# Binding a strand and helix of a Streptomyces DUF3052 protein

An exposed β-strand poses a particular chemical problem: its backbone needs hydrogen-bond partners in the correct register, while the side chains around it need complementary neighbours. On this target, a DUF3052 family protein from Streptomyces, such a strand lies beside a helix, mixing nonpolar and charged surface. All structures and binding effects here are computed, not measured, and may be mistaken.

Target sequence: MGYAETMRLRAGQAVREIGADDDTDDEIRDDVRRVTGRELLDDTSEEVADAVLWWWREGDGDLVSELTDEAGPLVEGGSIWVLTPRQGKPGHIPVLEMAELADDAGLRVRVATPLGSWTGHDLYRP

Starting minibinder, 66 residues: MTLKEIAELLEEKAKKEAPEFKESKDVVLVLDDNNVKLIFRSPDGKNALIATYDFKKGDVEVTLRR

Here is the predicted structure of the unmutated complex.
């Protein structure tokens, strides 16, 4: 199963990317572009995203505050995929901690799944 | 076993061992190379019941986290 399929992304969906850096996995980014048929939206885009692809490492900042800001414009039924380093790598966040952070932002985690050397967390507005 | 069958087994085992969590709406499916977990969170988020299927052993463990 490919990365975009694992994230339940489909053709035509607008995906906003946040937090990309030199540690991100280009295979994941490329698969998302391939399946959606679109370029990823960046922070300059005013288009409403169907989903968010968010590369986050513990220590990057205040995740609750940033999730709260991003959840507002998200379409109903949309997903914020927060990708953190896998267990055992610097910047990893345990799934129960991610669930607590999501709660504080008014969101819920429904799935945590491997995405290469990252763990993807599917956050949604209940 | 398929992922669906594993999730059903975990839910059945969790419900049997801790029926107070059967009505939880806050369920997280956690996939890993070595196991599959269902995490049932209490409504206040302070407690979690973790049901784990280990691929090597092929068995289920249920743990309560406070």

The binder's first strand pairs with the target's, through backbone hydrogen bonds from binder L29 and L31 to target R110 and A112. Every change is made in the binder, and each design is compared with the baseline, the best design so far.

## The helix face and the end of the first strand

With A48E, in the third strand, predicted affinity decreases sharply. The alanine rests against target L96, whereas the glutamate design has no reliable placement. A charge beside leucine probably pays for shedding water without gaining a partner.

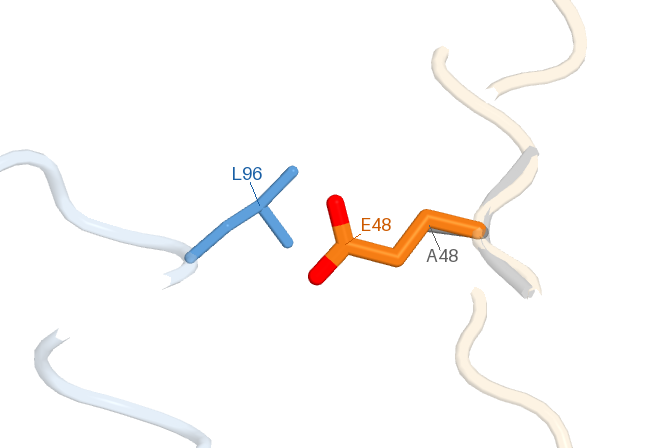
A48E beside target L96, overlaid on the earlier pose, with the old side chain gray, the new one orange and target residues blue. In every panel, a dashed line is a polar contact in that particular model; the text follows the consensus of the predictions, so the two can differ.

D32G, at the end of the first strand, leaves predicted binding about the same. The aspartate forms a salt bridge with target R86, and glycine makes no lasting contact, so that bridge appears dispensable. The baseline keeps D32.

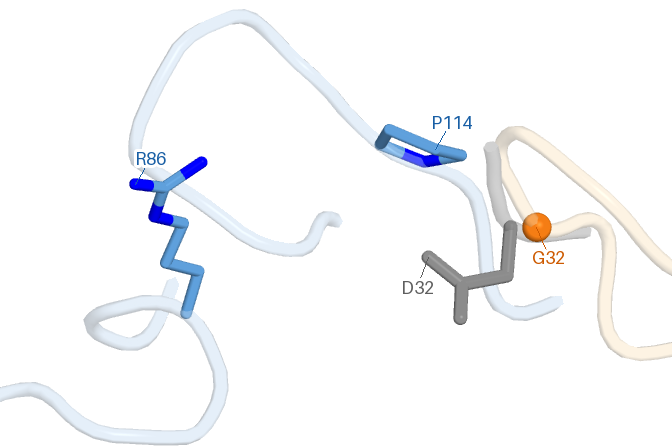
D32G with target R86 and P114.

D32R makes the binder less likely to bind, by the model. The salt bridge gives way to an uncertain pose. Since merely removing the acid is tolerated, the likelier problem is placing a long, positive side chain near target R86.

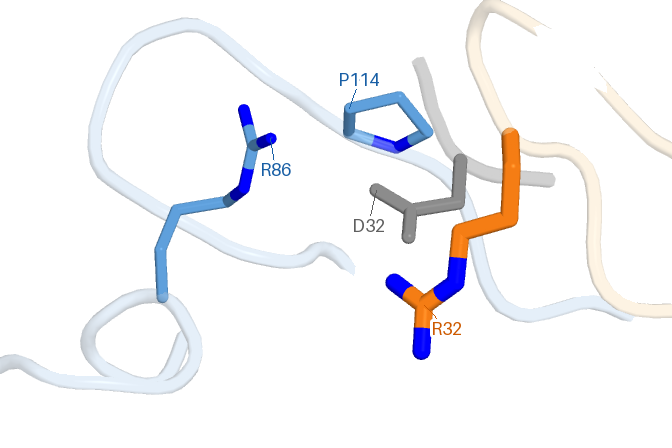
D32R with target R86 and P114.

For D32E, predicted affinity increases greatly. Glutamate keeps the charge and reaches farther, yet it gives up the bridge to target R86 and only grazes target P114. These contacts do not explain the gain. E32 enters the baseline.

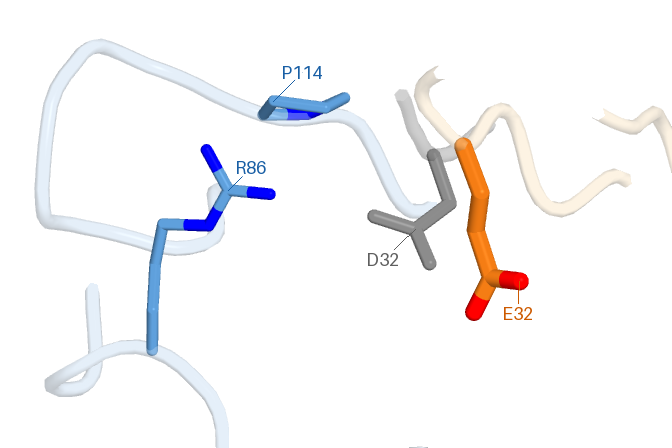
D32E with target R86 and P114.

## Along the paired strand

V28I, in the first strand, gives stronger predicted binding. Both side chains lie against target V109. Isoleucine retains the β-branching that suits a strand, and its extra carbon probably fills this nonpolar space better. I28 is carried forward.

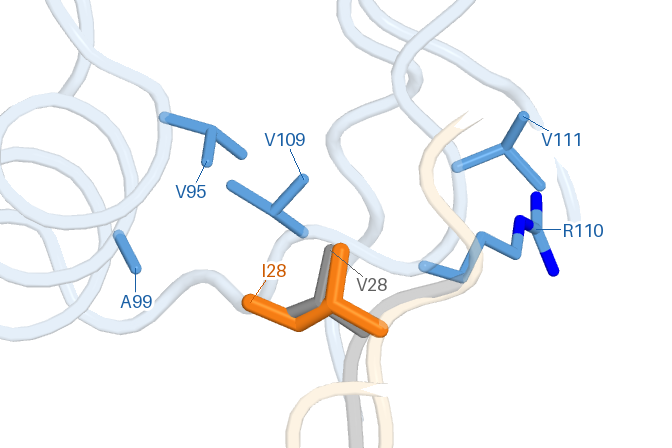
V28I with target V95, A99 and V109 to V111.

Combining K25R, L29E, V30A and R41N makes predicted binding much weaker. In the baseline, loop residue K25 and second-strand R41 form salt bridges with target D103, L29 pairs with the target strand, and V30 touches target V95 and A112. The new design finds no dependable pose. Lost nonpolar surface and lost charge pairing could both contribute, but no single change can be blamed.

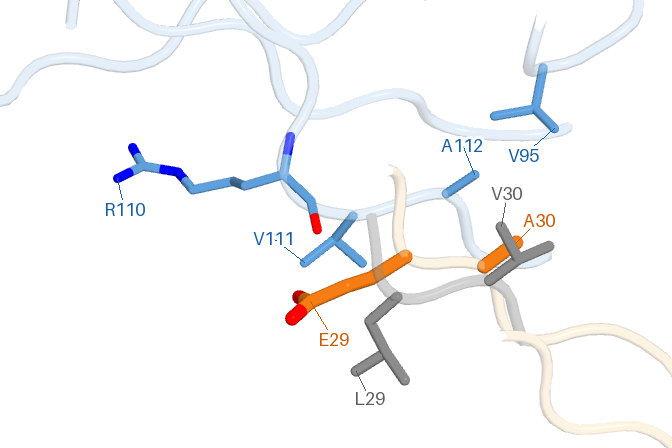
L29E and V30A overlaid on the earlier pose, with target V95 and R110 to A112.

Predicted affinity holds roughly steady with D26N, at the start of the first strand. Asparagine still lies against target R108 and removes a negative charge near target D103. Binder I28 gains contact with target V95 and V111, while binder K25 loses its salt bridge, so the effects may cancel. The change is not kept.

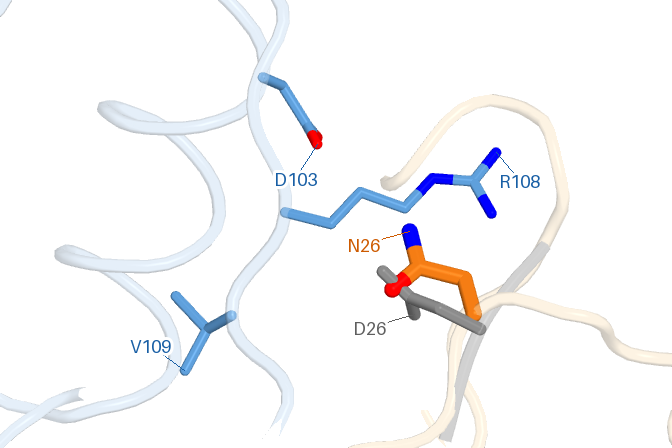
D26N with target D103, R108 and V109.

I28D leaves the binder far less likely to bind, by the model. Isoleucine's contact with target V109 is replaced by an unresolved pose. Aspartate is a poor strand former, and its charge is probably costly among nonpolar side chains.

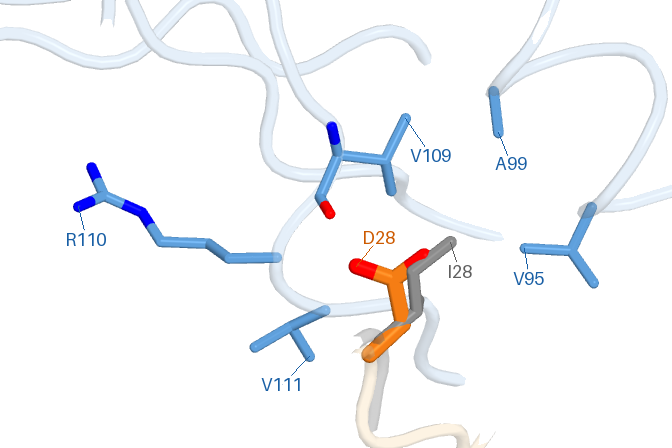
I28D overlaid on the earlier pose, with target V95, A99 and V109 to V111.

L31Q brings a large decrease in predicted affinity. Leucine touches target T113 and pairs its backbone with target A112. In a different pose, glutamine pairs with target R110, hydrogen-bonds to the V109 backbone and leans on R108. The leucine side chain may therefore help set the strand's register.

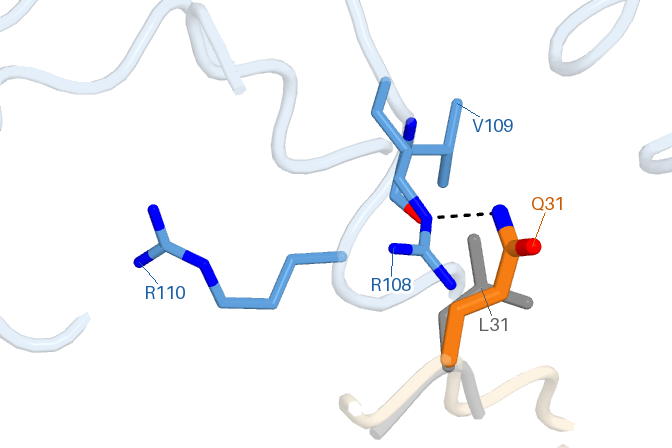
L31Q with target R108 to R110, the old binder overlaid on the new pose.

Predicted binding is much weaker with I28H. The model cannot place this binder with confidence, whereas isoleucine sits against target V109. Histidine is usually uncharged, which suggests that polarity or a flat ring is enough to spoil the fit.

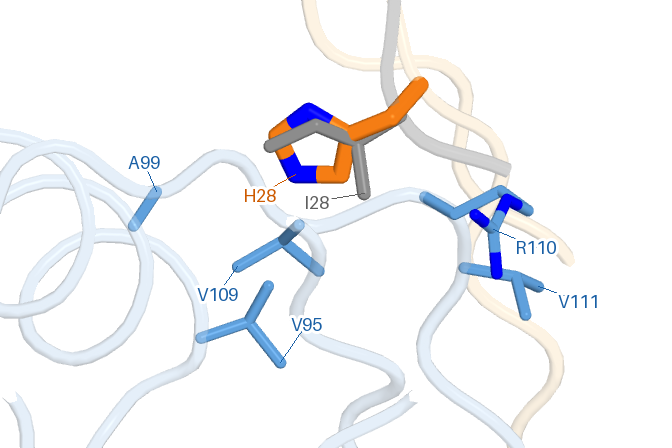
I28H with target V95, A99 and V109 to V111.

## The first strand and its flanking loops

K25W decreases predicted affinity. Lysine bridges to target D103, close to the like-charged target R108, while tryptophan only brushes target Q87 in an altered pose. The D26N design loses the same bridge without harm, so the bulky ring may be the greater difficulty.

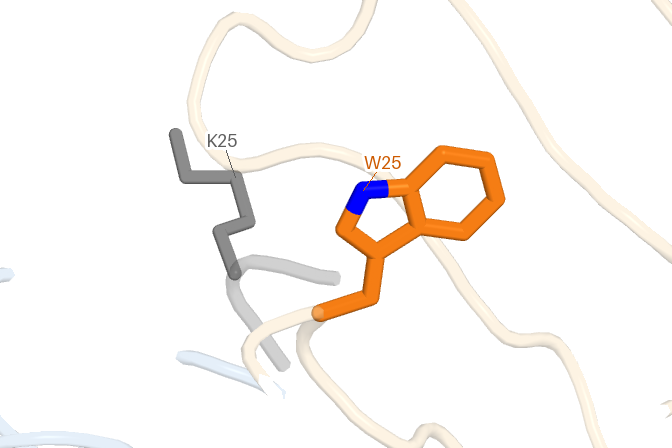
K25W, the old binder overlaid on the new pose, with no target residue near enough to draw.

Together, I28V, D33F, I39A and R41N make binding far less likely, by the model. They trim the side chains facing target V109 and L96, and remove the groups that link binder D33 to target R86 and binder R41 to target D103. No reliable pose remains. Valine at 28 is already known to trail isoleucine in the predictions, but each change's share is unclear.

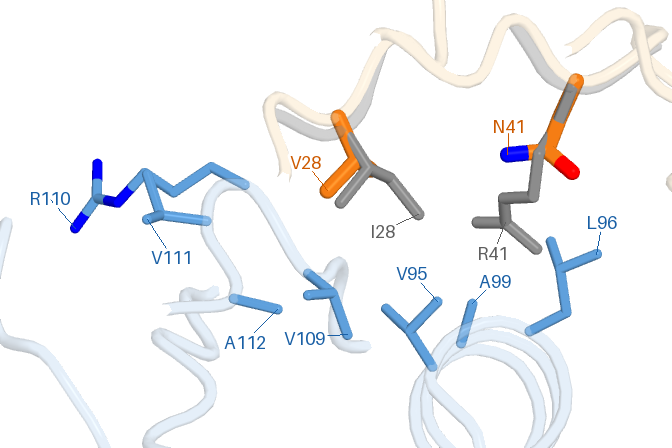
R41N and I28V overlaid on the earlier pose, with target residues including V95, L96, A99 and V109.

With I28E, predicted affinity decreases steeply. The contact with target V109 again gives way to an uncertain placement. Glutamate's extra length does not rescue the acid, supporting the inference that this position needs hydrocarbon.

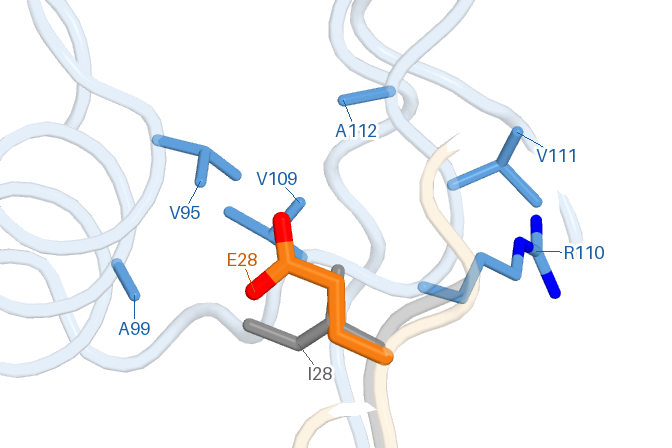
I28E overlaid on the earlier pose, with target V95, A99 and V109 to A112.

The design carrying K25S, L31F, R41Q and R65K has much weaker predicted binding. Its pose shifts: F31 touches target V109 and pairs with target R110 instead of A112. S25 merely skims target Q87 and Q41 loses steady contact, so neither bridges to target D103. Binder position 65 is disengaged before and after. The shift resembles that of L31Q, although these changes cannot be separated.

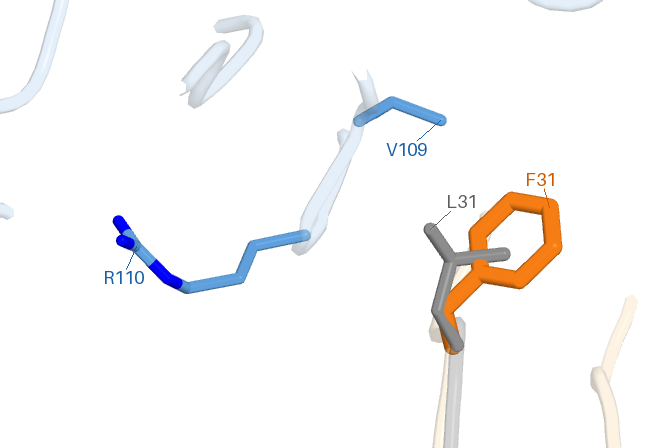
L31F with target V109 and R110, the old binder overlaid on the new pose.

## The sheet face and its rim

I39V, in the second strand, has little effect on predicted affinity. The shorter valine makes only slight contact with target L96, while binder I28 gains contact with target V95 and V111, perhaps compensating. The baseline retains I39.

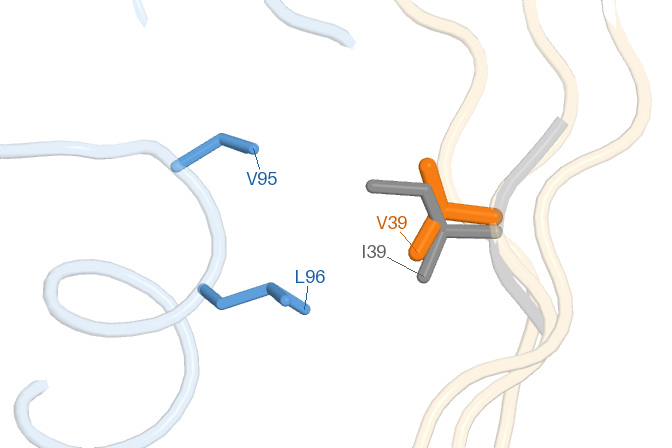
I39V with target V95 and L96.

K25T, D26N, A48N and T63E together increase predicted affinity. T25 gives up the bridge to target D103 and lightly touches target R108, while N26 stays against R108. Like charges near both target residues are thus removed. N48 keeps the contact with target L96, so a neutral amide seems acceptable where glutamate is not, and binder position 63 stays out of contact. Binder I28 also gains target V111, and binder R41 gains a hydrogen bond to the backbone of target A99.

D26N alone makes little difference, and the gain cannot be assigned to any one change. All four join the baseline.

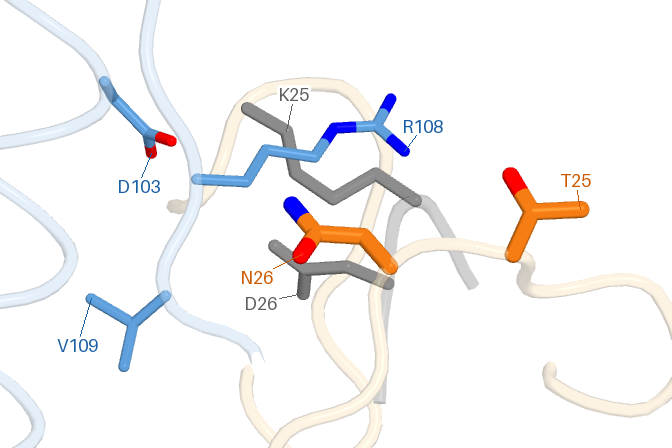
D26N and K25T with target D103, R108 and V109.

Predicted binding is weaker with T25D, V30M, I50L and R65W. D25 gains a salt bridge and a backbone hydrogen bond with target R108, and M30 keeps valine's contacts with target V95 and A112. However, binder positions 50 and 65 lose their light touch on target L96, and binder R41 loses its hydrogen bond to target A99. These losses, or methionine's flexibility, may outweigh the new bridge. The baseline stands.

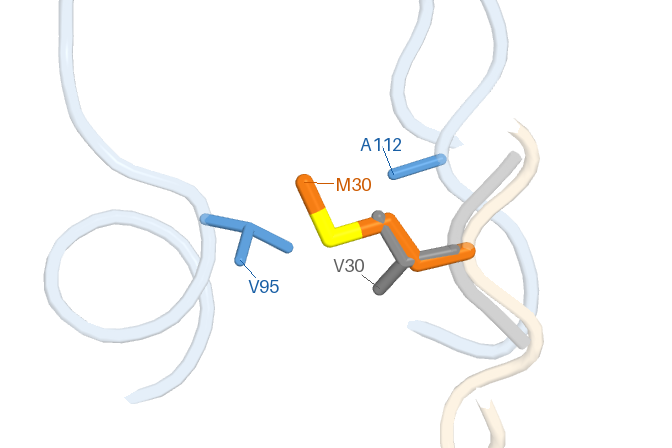
V30M with target V95 and A112.

M1P leaves the binder about as likely to bind, by the model. Neither residue at the N-terminus makes lasting contact with the target, and the change is not adopted.

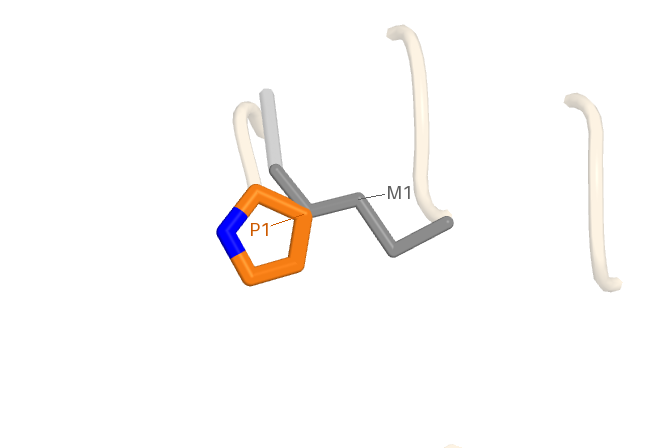
M1P, with no target residue near enough to draw.

## What this target wants

The best design carries K25T, D26N, V28I, D32E, A48N and T63E. Its interface is modelled with confidence, and its predicted binding is much stronger than that of the start.

Final sequence: MTLKEIAELLEEKAKKEAPEFKESTNVILVLEDNNVKLIFRSPDGKNNLIATYDFKKGDVEVELRR

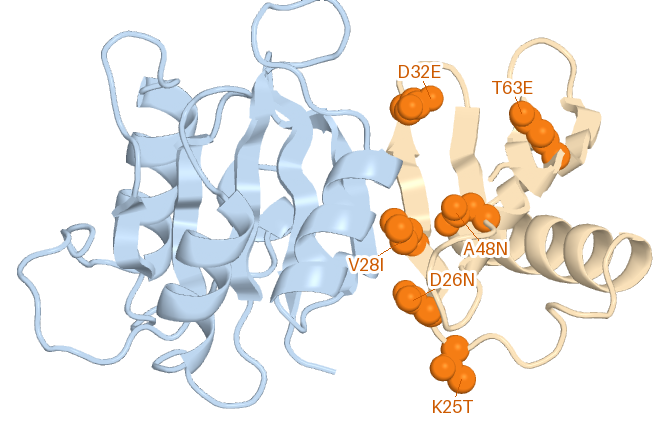
The final complex, with the target pale blue, the binder pale orange and side chains that differ from the start as orange spheres.

The predictions favor a binder strand paired through L29 and L31 with target R110 and A112, supported by aliphatic side chains. Isoleucine is the best residue tried at binder position 28, against target V109 and V111, while V30 covers target V95 and A112 and L31 meets target T113. Target L96 accepts isoleucine or valine at binder position 39 and, in the designs seen, a small, uncharged residue at 48.

Around this core, the favored design pairs binder D33 with target R86 and binder R41 with target D103, though neither binder residue is tested alone. It has neutral polar residues at 25 and 26, near target R108, and glutamate at 32, whose advantage remains unexplained.

The predictions argue against acids or histidine at binder position 28, glutamate at 48, glutamine at 31, arginine at 32 and tryptophan at 25. Overall, they favor preserving strand register and nonpolar fit over accumulating salt bridges.